Q: The target is a bacterial tautomerase enzyme: MAYIEIFPKSAAAQAQLTECCAQLMEMLQDAVRSVFKVPEHDIIIELDQCKVLAFNASAVRAAAVPDVAIKVSTSDVELRPEFQALCDQIVSGWNAQFGDSLGVEVWVSVIEAWGCNLSFD

The starting nanobody, numbered sequentially along its chain, is: QVQLQESGGGLVQAGGSLRLSCAASGRTTSIFAVGWFRQAPGKEREFVAAIGMIGGATKYVDSVKGRFTISRDNSKNTVYLEMNSLKPEDTAVYYCGAITIITDKFERPEEYNYWGQGTQVTVSS

Computed backbone of the complex, before any changes:
Amino acid sequence: MAYIEIFPKSAAAQAQLTECCAQLMEMLQDAVRSVFKVPEHDIIIELDQCKVLAFNASAVRAAAVPDVAIKVSTSDVELRPEFQALCDQIVSGWNAQFGDSLGVEVWVSVIEAWGCNLSFD
Amino acid sequence: QVQLQESGGGLVQAGGSLRLSCAASGRTTSIFAVGWFRQAPGKEREFVAAIGMIGGATKYVDSVKGRFTISRDNSKNTVYLEMNSLKPEDTAVYYCGAITIITDKFERPEEYNYWGQGTQVTVSS
């Protein structure tokens, strides 16, 4: 399973990504399928609608705050060797599409998969 | 499967303008980028311009910068090439192509998975 969260850091970035969300979804699915070998039905992608309350102060002073952050999570620890390849694929596709107009930062992590649902223990 | 259809070619005097269209159909959300190439008789297919279908980043060959503008209308699944200040050396068959894989090499014809049939542009002196 792969879980992709997209965090636009401004309303303008969110509006831009909403306009191309079908194509963006296709690119991210293709990257995860090709690098992680995960089938499409095991890939979850969300475009976040939250507001940023604070930025890292040193990043703000350096003008190094990304316009968009993408977090990819997997419960499969065996995929760690592929993490750099996935980051590279997503960043390469993103930069080919947006150039300097919309900067991206990509994070890939393993999570301990736990959930709490009283109906499905 | 993606299908591409070019239109808008024709005969024009030097210094004139044309607008080419590339209409896409089929699985159009899989299109990563669209590019225009041109081929004069006895020459190899040459890169002209390309546009990313997600973020809209563009590339141009140097000989057309400032004269040609590539644009897109995703609601119509169509890419346009506005050609201004046309010169006789712009005479060629213009092809649109589509990339369906992740790449940053829009200028390379081998990256393109689908091609249209071409439209003739003739610039008289």
């Amino acid at each position: 399973m792969a879980y992709i969260e997209i965090f636009p850091k401004s309303a303008a970035a969110q509006a831009q990504l909403t306009e191309c969300c079908a194509q963006l979804m296709e690119m991210l699915q293709d990257a995860v399928r090709s690098v992680f070998k995960v089938p499409e039905h095991d890939i979850i992608i969300e475009l976040d609608q939250c507001k940023v309350l604070a930025f890292n102060a040193s990043a703000v002073r350096a003008a190094a705050v990304p316009d968009v952050a993408i977090k990819v999570s997997t419960s499969d620890v065996e995929l760690r060797p592929e993490f750099q390849a996935l980051c590279d694929q997503i960043v390469s596709g993103w930069n080919a599409q947006f150039g300097d107009s919309l900067g991206v930062e990509v994070w890939v992590s393993v999570i301990e998969a736990w959930g709490c649902n009283l109906s499905f223990d | 499967q993606v299908q591409l259809q070019e239109s808008g070619g024709g005969l024009v005097q030097a210094g004139g303008s044309l607008r080419l269209s590339c209409a896409a159909s089929g699985r159009t959300t899989s299109i990563f980028a669209v590019g225009w190439f041109r081929q004069a008789p006895g020459k190899e297919r040459e890169f002209v311009a390309a546009i990313g279908m997600i973020g809209g980043a563009t590339k141009y060959v140097d000989s057309v910068k400032g004269r040609f503008t590539i644009s897109r209308d995703n609601s119509k699944n169509t890419v346009y090439l506005e050609m201004n200040s046309l010169k006789p050396e712009d005479t060629a068959v213009y092809y649109c192509g589509a990339i369906t894989i992740i790449t940053d090499k829009f200028e390379r014809p081998e990256e393109y998975n689908y091609w249209g049939q071409g439209t003739q542009v003739t610039v008289s002196s």

A: All structures and outcomes here come from computer prediction, not from an assay.

Q: Would phenylalanine in place of the binder's Gly55, with tyrosine in place of Phe106, hurt binding?

A: Yes, it's predicted to hurt badly, leaving no reliable pose. Gly55 in CDR2 hydrogen-bonds through its backbone to target Gln97, and Phe106 in CDR3 rests on target Ala96. A ring at 55 may crowd that backbone contact, though either substitution could be responsible.

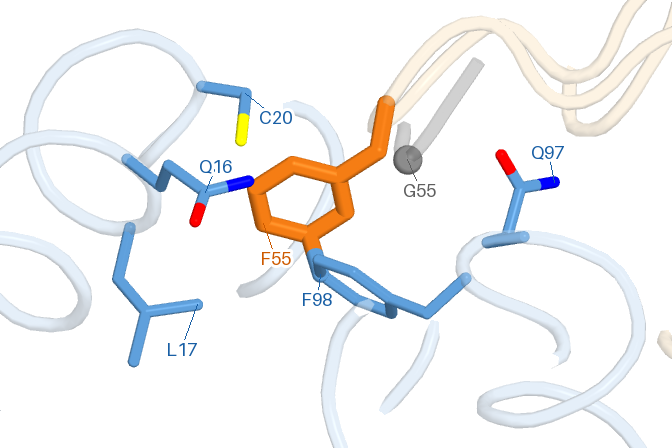
Phenylalanine in place of Gly55 near Gln97 and Phe98, with the old side chain gray, the new orange and target residues blue. Throughout, dashed lines are the polar contacts of just the one model drawn; only those that persist from model to model count as bonds in the text.

Q: Rate arginine in place of Ser30, with tyrosine in place of Gly55: helps, hurts or neutral?

A: Hurts severely, by prediction, with no dependable complex. Ser30 in CDR1 only grazes target Glu26, so suspicion falls on again replacing the glycine with a ring.

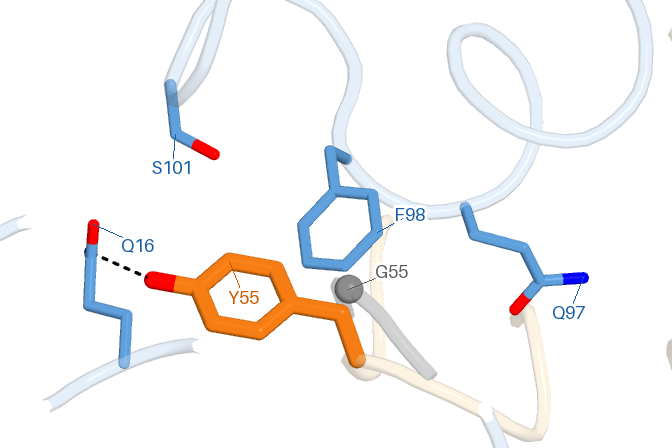
Tyrosine in place of Gly55, with target Gln16, Gln97 and Phe98.

Q: Is the variant with leucine in place of Phe32 and methionine in place of Gly55 worse at binding than the incumbent?

A: Yes, it is predicted to be far worse, and its placement is uncertain. Phe32 in CDR1 lies against target Met27, Gly93, Ala96 and Gln97. Leucine may cover less of that surface, but the glycine's loss confounds this.

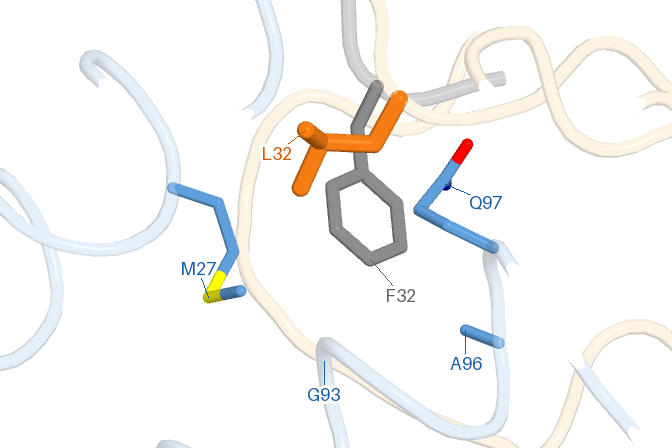
Leucine in place of Phe32, with target Met27, Gly93, Ala96 and Gln97.

Q: Is binding diminished with threonine in place of Ile54 and alanine in place of Thr103?

A: Yes, predicted binding is greatly diminished, with no trustworthy pose. Thr103 hardly reaches target Ala96, whereas Ile54 nestles among target Cys20, Gln23, Leu24, Met27, Gln97 and Phe98. Smaller, more polar threonine probably suits that largely hydrophobic patch poorly.

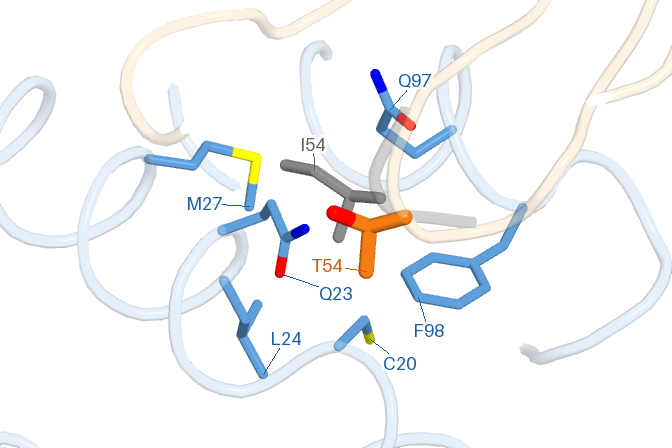
Threonine in place of Ile54, overlaid on the incumbent's pose, with target Cys20, Leu24, Met27 and Phe98.

Q: If the binder carried tryptophan in place of Phe32 and glutamate in place of Ile102, would binding get stronger?

A: No, it is expected to weaken sharply, with no clear docking position. Ile102 in CDR3 sits against target Met27, Ala31 and Gln89. Glutamate would bring charge to a mostly nonpolar spot, and tryptophan may be oversized next door.

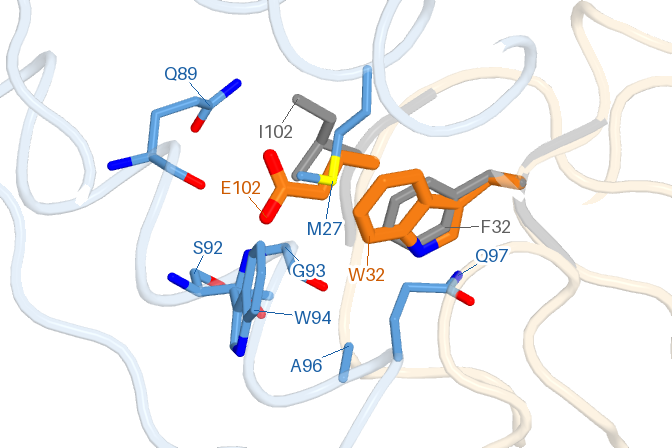
Tryptophan in place of Phe32 and glutamate in place of Ile102, overlaid on the incumbent's pose, with target Met27, Gln89 and Gly93.

Q: Is the variant with phenylalanine in place of Ile102 and tryptophan in place of Phe106 going to bind worse?

A: Yes, much worse in the prediction, which finds no convincing arrangement. Both CDR3 side chains stay hydrophobic but grow, so the surface around target Met27 and Ala96 may lack room for one or both.

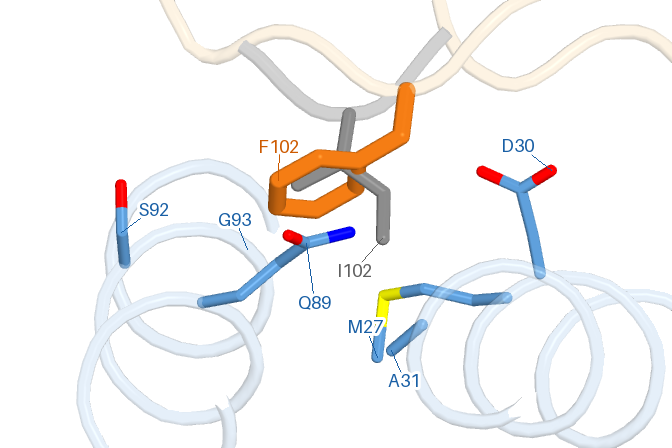
Phenylalanine in place of Ile102, with target Met27, Ala31 and Gln89.

Q: Would valine in place of Ile102, with glutamate in place of Asp104, hurt binding?

A: Yes, it's predicted to hurt. Glu104 hydrogen-bonds to target Ser92 and leans on Ala96, both of which aspartate only brushed. But Val102 loses isoleucine's packing and merely skims target Met27 and Gly93, a loss that seems to outweigh the gain.

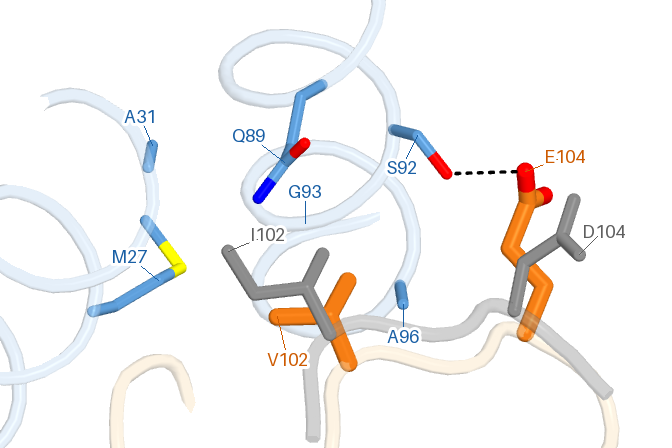
Valine in place of Ile102 and glutamate in place of Asp104, with target Met27, Ser92 and Ala96.

Q: Rate tryptophan in place of Phe32, with tyrosine in place of Gly56.

A: Hurts heavily, as modelled, and no credible pose emerges. Gly56 makes a backbone-to-backbone hydrogen bond with target Gln97, which Phe32 also touches. Added bulk at either position could disrupt that close approach.

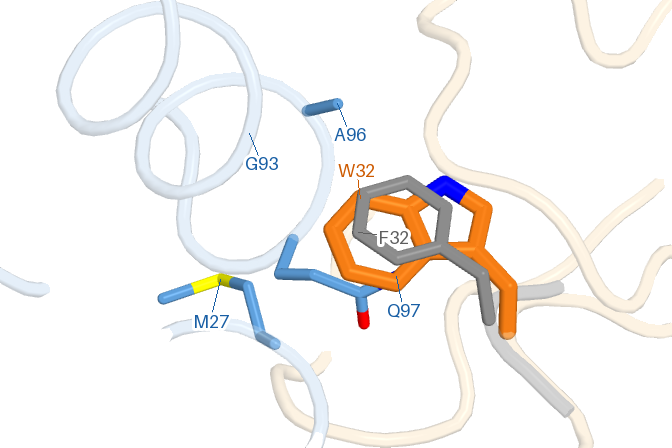
Tryptophan in place of Phe32, with target Met27, Gly93, Ala96 and Gln97.

Q: Is the variant with lysine in place of Arg27 and tyrosine in place of Ile54 worse than the incumbent?

A: Yes, it is computed to be far worse, without a settled pose. Lysine keeps the charge behind Arg27's salt bridge to target Glu26, so the likelier problem is tyrosine's ring and hydroxyl in the hydrophobic patch.

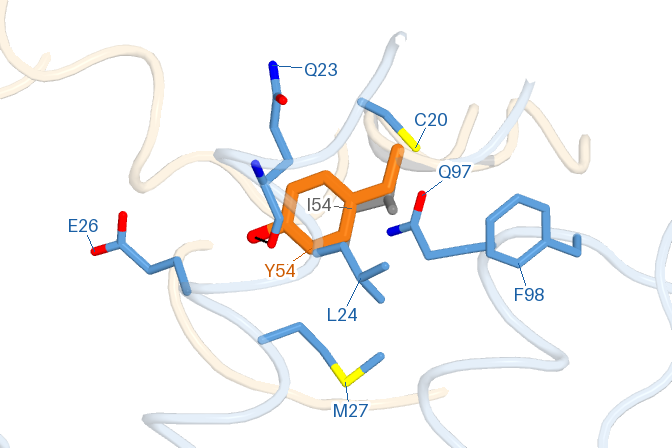
Tyrosine in place of Ile54, with target Cys20, Leu24, Met27 and Phe98.

Q: Is binding diminished with serine in place of both Gly55 and Thr103?

A: Yes, greatly diminished in the prediction, with the binder's position unresolved. Thr103 makes little contact and serine is small, which suggests that position 55 needs glycine's backbone freedom or its lack of a side chain.

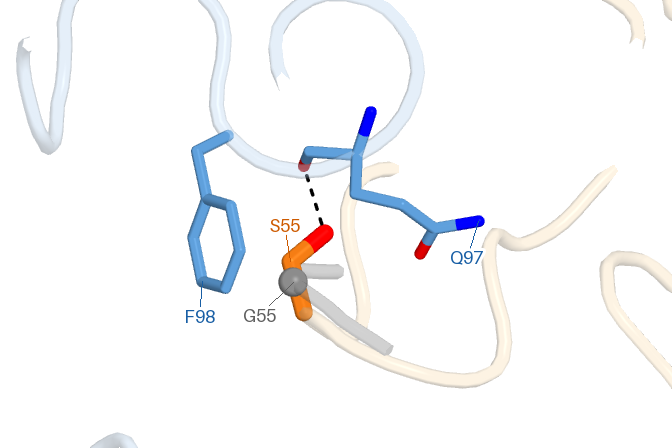
Serine in place of Gly55, with target Gln97 and Phe98.

Q: With alanine in place of Gly52 and leucine in place of Ile54, would binding get stronger?

A: Yes, it is predicted to get stronger, and this variant becomes the incumbent. Ala52 presses against target Gln97, which glycine scarcely reached, while Leu54 keeps all of isoleucine's contacts. Binder Thr29 now meets target Ala22, and binder Ala57 stops packing against Gln97. The added methyl, leucine's shape or both may improve the fit.

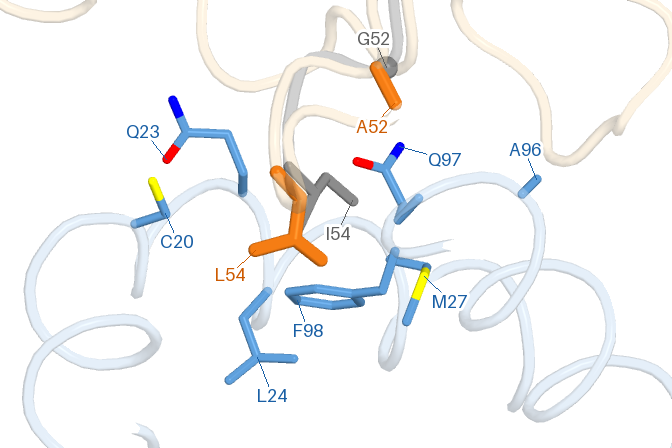
Alanine in place of Gly52 and leucine in place of Ile54, with target Leu24, Met27, Gln97 and Phe98.

Q: Is the variant with isoleucine in place of Phe32 and leucine in place of Ala57 going to bind worse?

A: Yes, it is expected to be much worse. Ile32 keeps target Met27 and its backbone bond to Gln97, but stops packing against Gly93, Ala96 and Gln97. Leu57 loses alanine's contact with target Phe98, and binder positions 55, 56 and 57 all lose their backbone bonds to Gln97. New contacts, including a salt bridge from binder Arg27 to target Glu40, apparently cannot compensate.

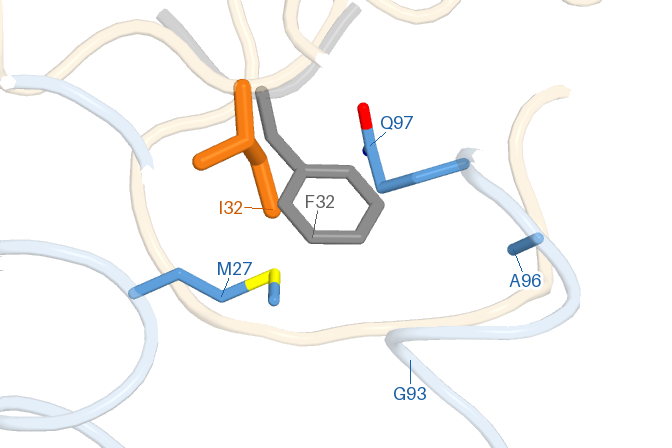
Isoleucine in place of Phe32, with target Met27, Gly93, Ala96 and Gln97.

Q: Would glutamate in place of Leu54, with valine in place of Ala57, hurt binding?

A: Yes, it's predicted to hurt greatly, leaving no reliable complex. Burying a carboxylate where leucine meets target Leu24, Met27 and Phe98 should be costly, and branched valine may also disturb the backbone bond to Gln97.

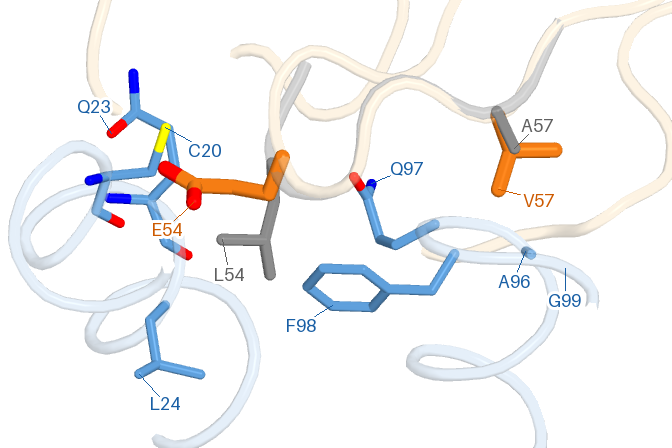
Glutamate in place of Leu54 and valine in place of Ala57, overlaid on the incumbent's pose, with target Leu24, Gln97 and Phe98.

Q: Rate lysine in place of Ser30, with histidine in place of Ala57.

A: Helps, by prediction, and both substitutions carry forward. Lys30 forms a salt bridge with target Glu26, which serine only grazed, despite nearing the like charge of target Arg33. His57 keeps the backbone bond to Gln97 and extends packing from Phe98 to Gln97 and Gly99. Binder Met53 loses its backbone bond to Gln97, but the gains from one or both substitutions appear to outweigh that.

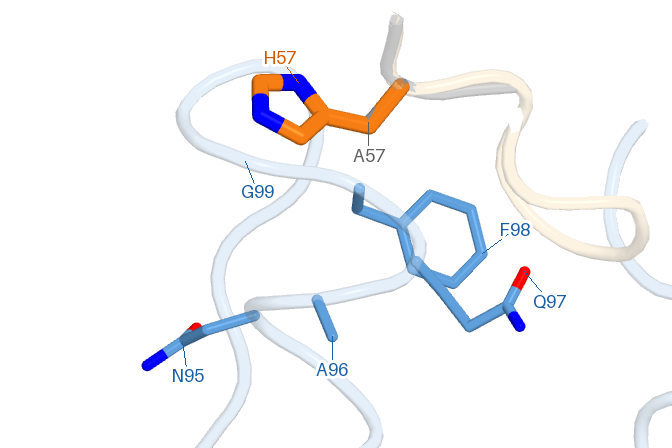
Histidine in place of Ala57, with target Gln97, Phe98 and Gly99.

Q: Is the variant with phenylalanine in place of Leu54 and arginine in place of His57 worse than the incumbent?

A: Yes, it is predicted to be worse. Phe54 touches the same residues as leucine, so its contacts explain nothing. Arg57 gains a hydrogen bond to target Asn95's backbone and contact with Ala96, and binder Lys30 adds a salt bridge to target Asp30. However, Arg57 gives up histidine's packing against Gln97 and Phe98, which may be the cost.

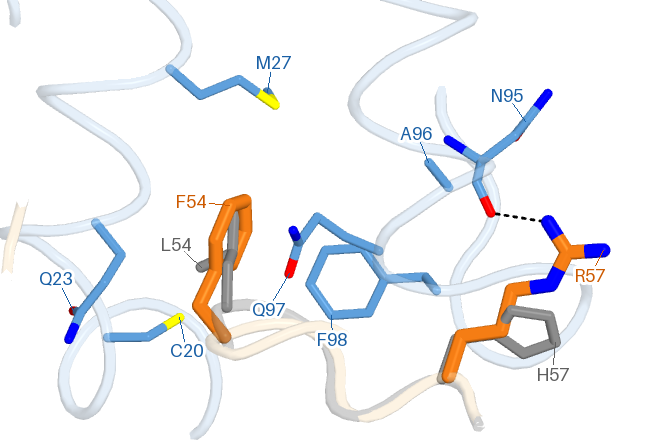
Phenylalanine in place of Leu54 and arginine in place of His57, with target Met27, Asn95, Gln97 and Phe98.

Q: Which design is best overall?

A: The one carrying Lys30, Ala52, Leu54 and His57, which has a confidently modelled interface and is predicted to bind better than the start: QVQLQESGGGLVQAGGSLRLSCAASGRTTKIFAVGWFRQAPGKEREFVAAIAMLGGHTKYVDSVKGRFTISRDNSKNTVYLEMNSLKPEDTAVYYCGAITIITDKFERPEEYNYWGQGTQVTVSS

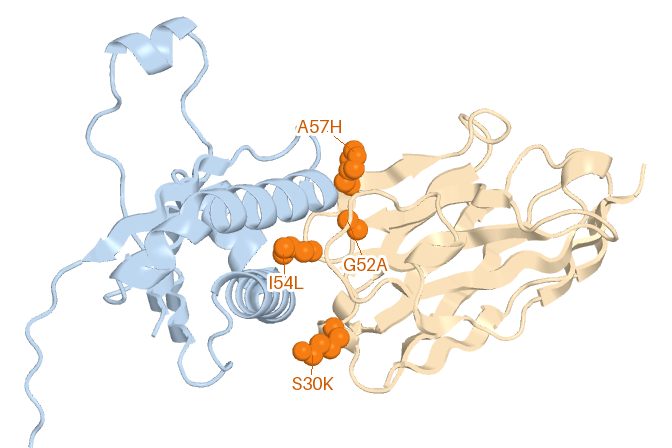
The final complex, with the target pale blue, the binder pale orange and the substituted side chains as orange spheres.

Q: What does this target want from a binder?

A: The predictions favor a medium aliphatic side chain at binder position 54, leucine or isoleucine, against the helical patch around target Leu24, Met27 and Phe98. They favor glycines at 55 and 56, with backbone bonds from 54 through 57 to target Gln97, flanked by Ala52 and His57. Phe32, Ile102 and Phe106 cover the surface from target Met27 to Ala96, and Lys30 pairs with target Glu26.

They disfavor any tested replacement of Gly55, polar or aromatic residues at 54, and resizing Phe32 or Ile102. Since substitutions always come in pairs, each single-position preference remains an inference.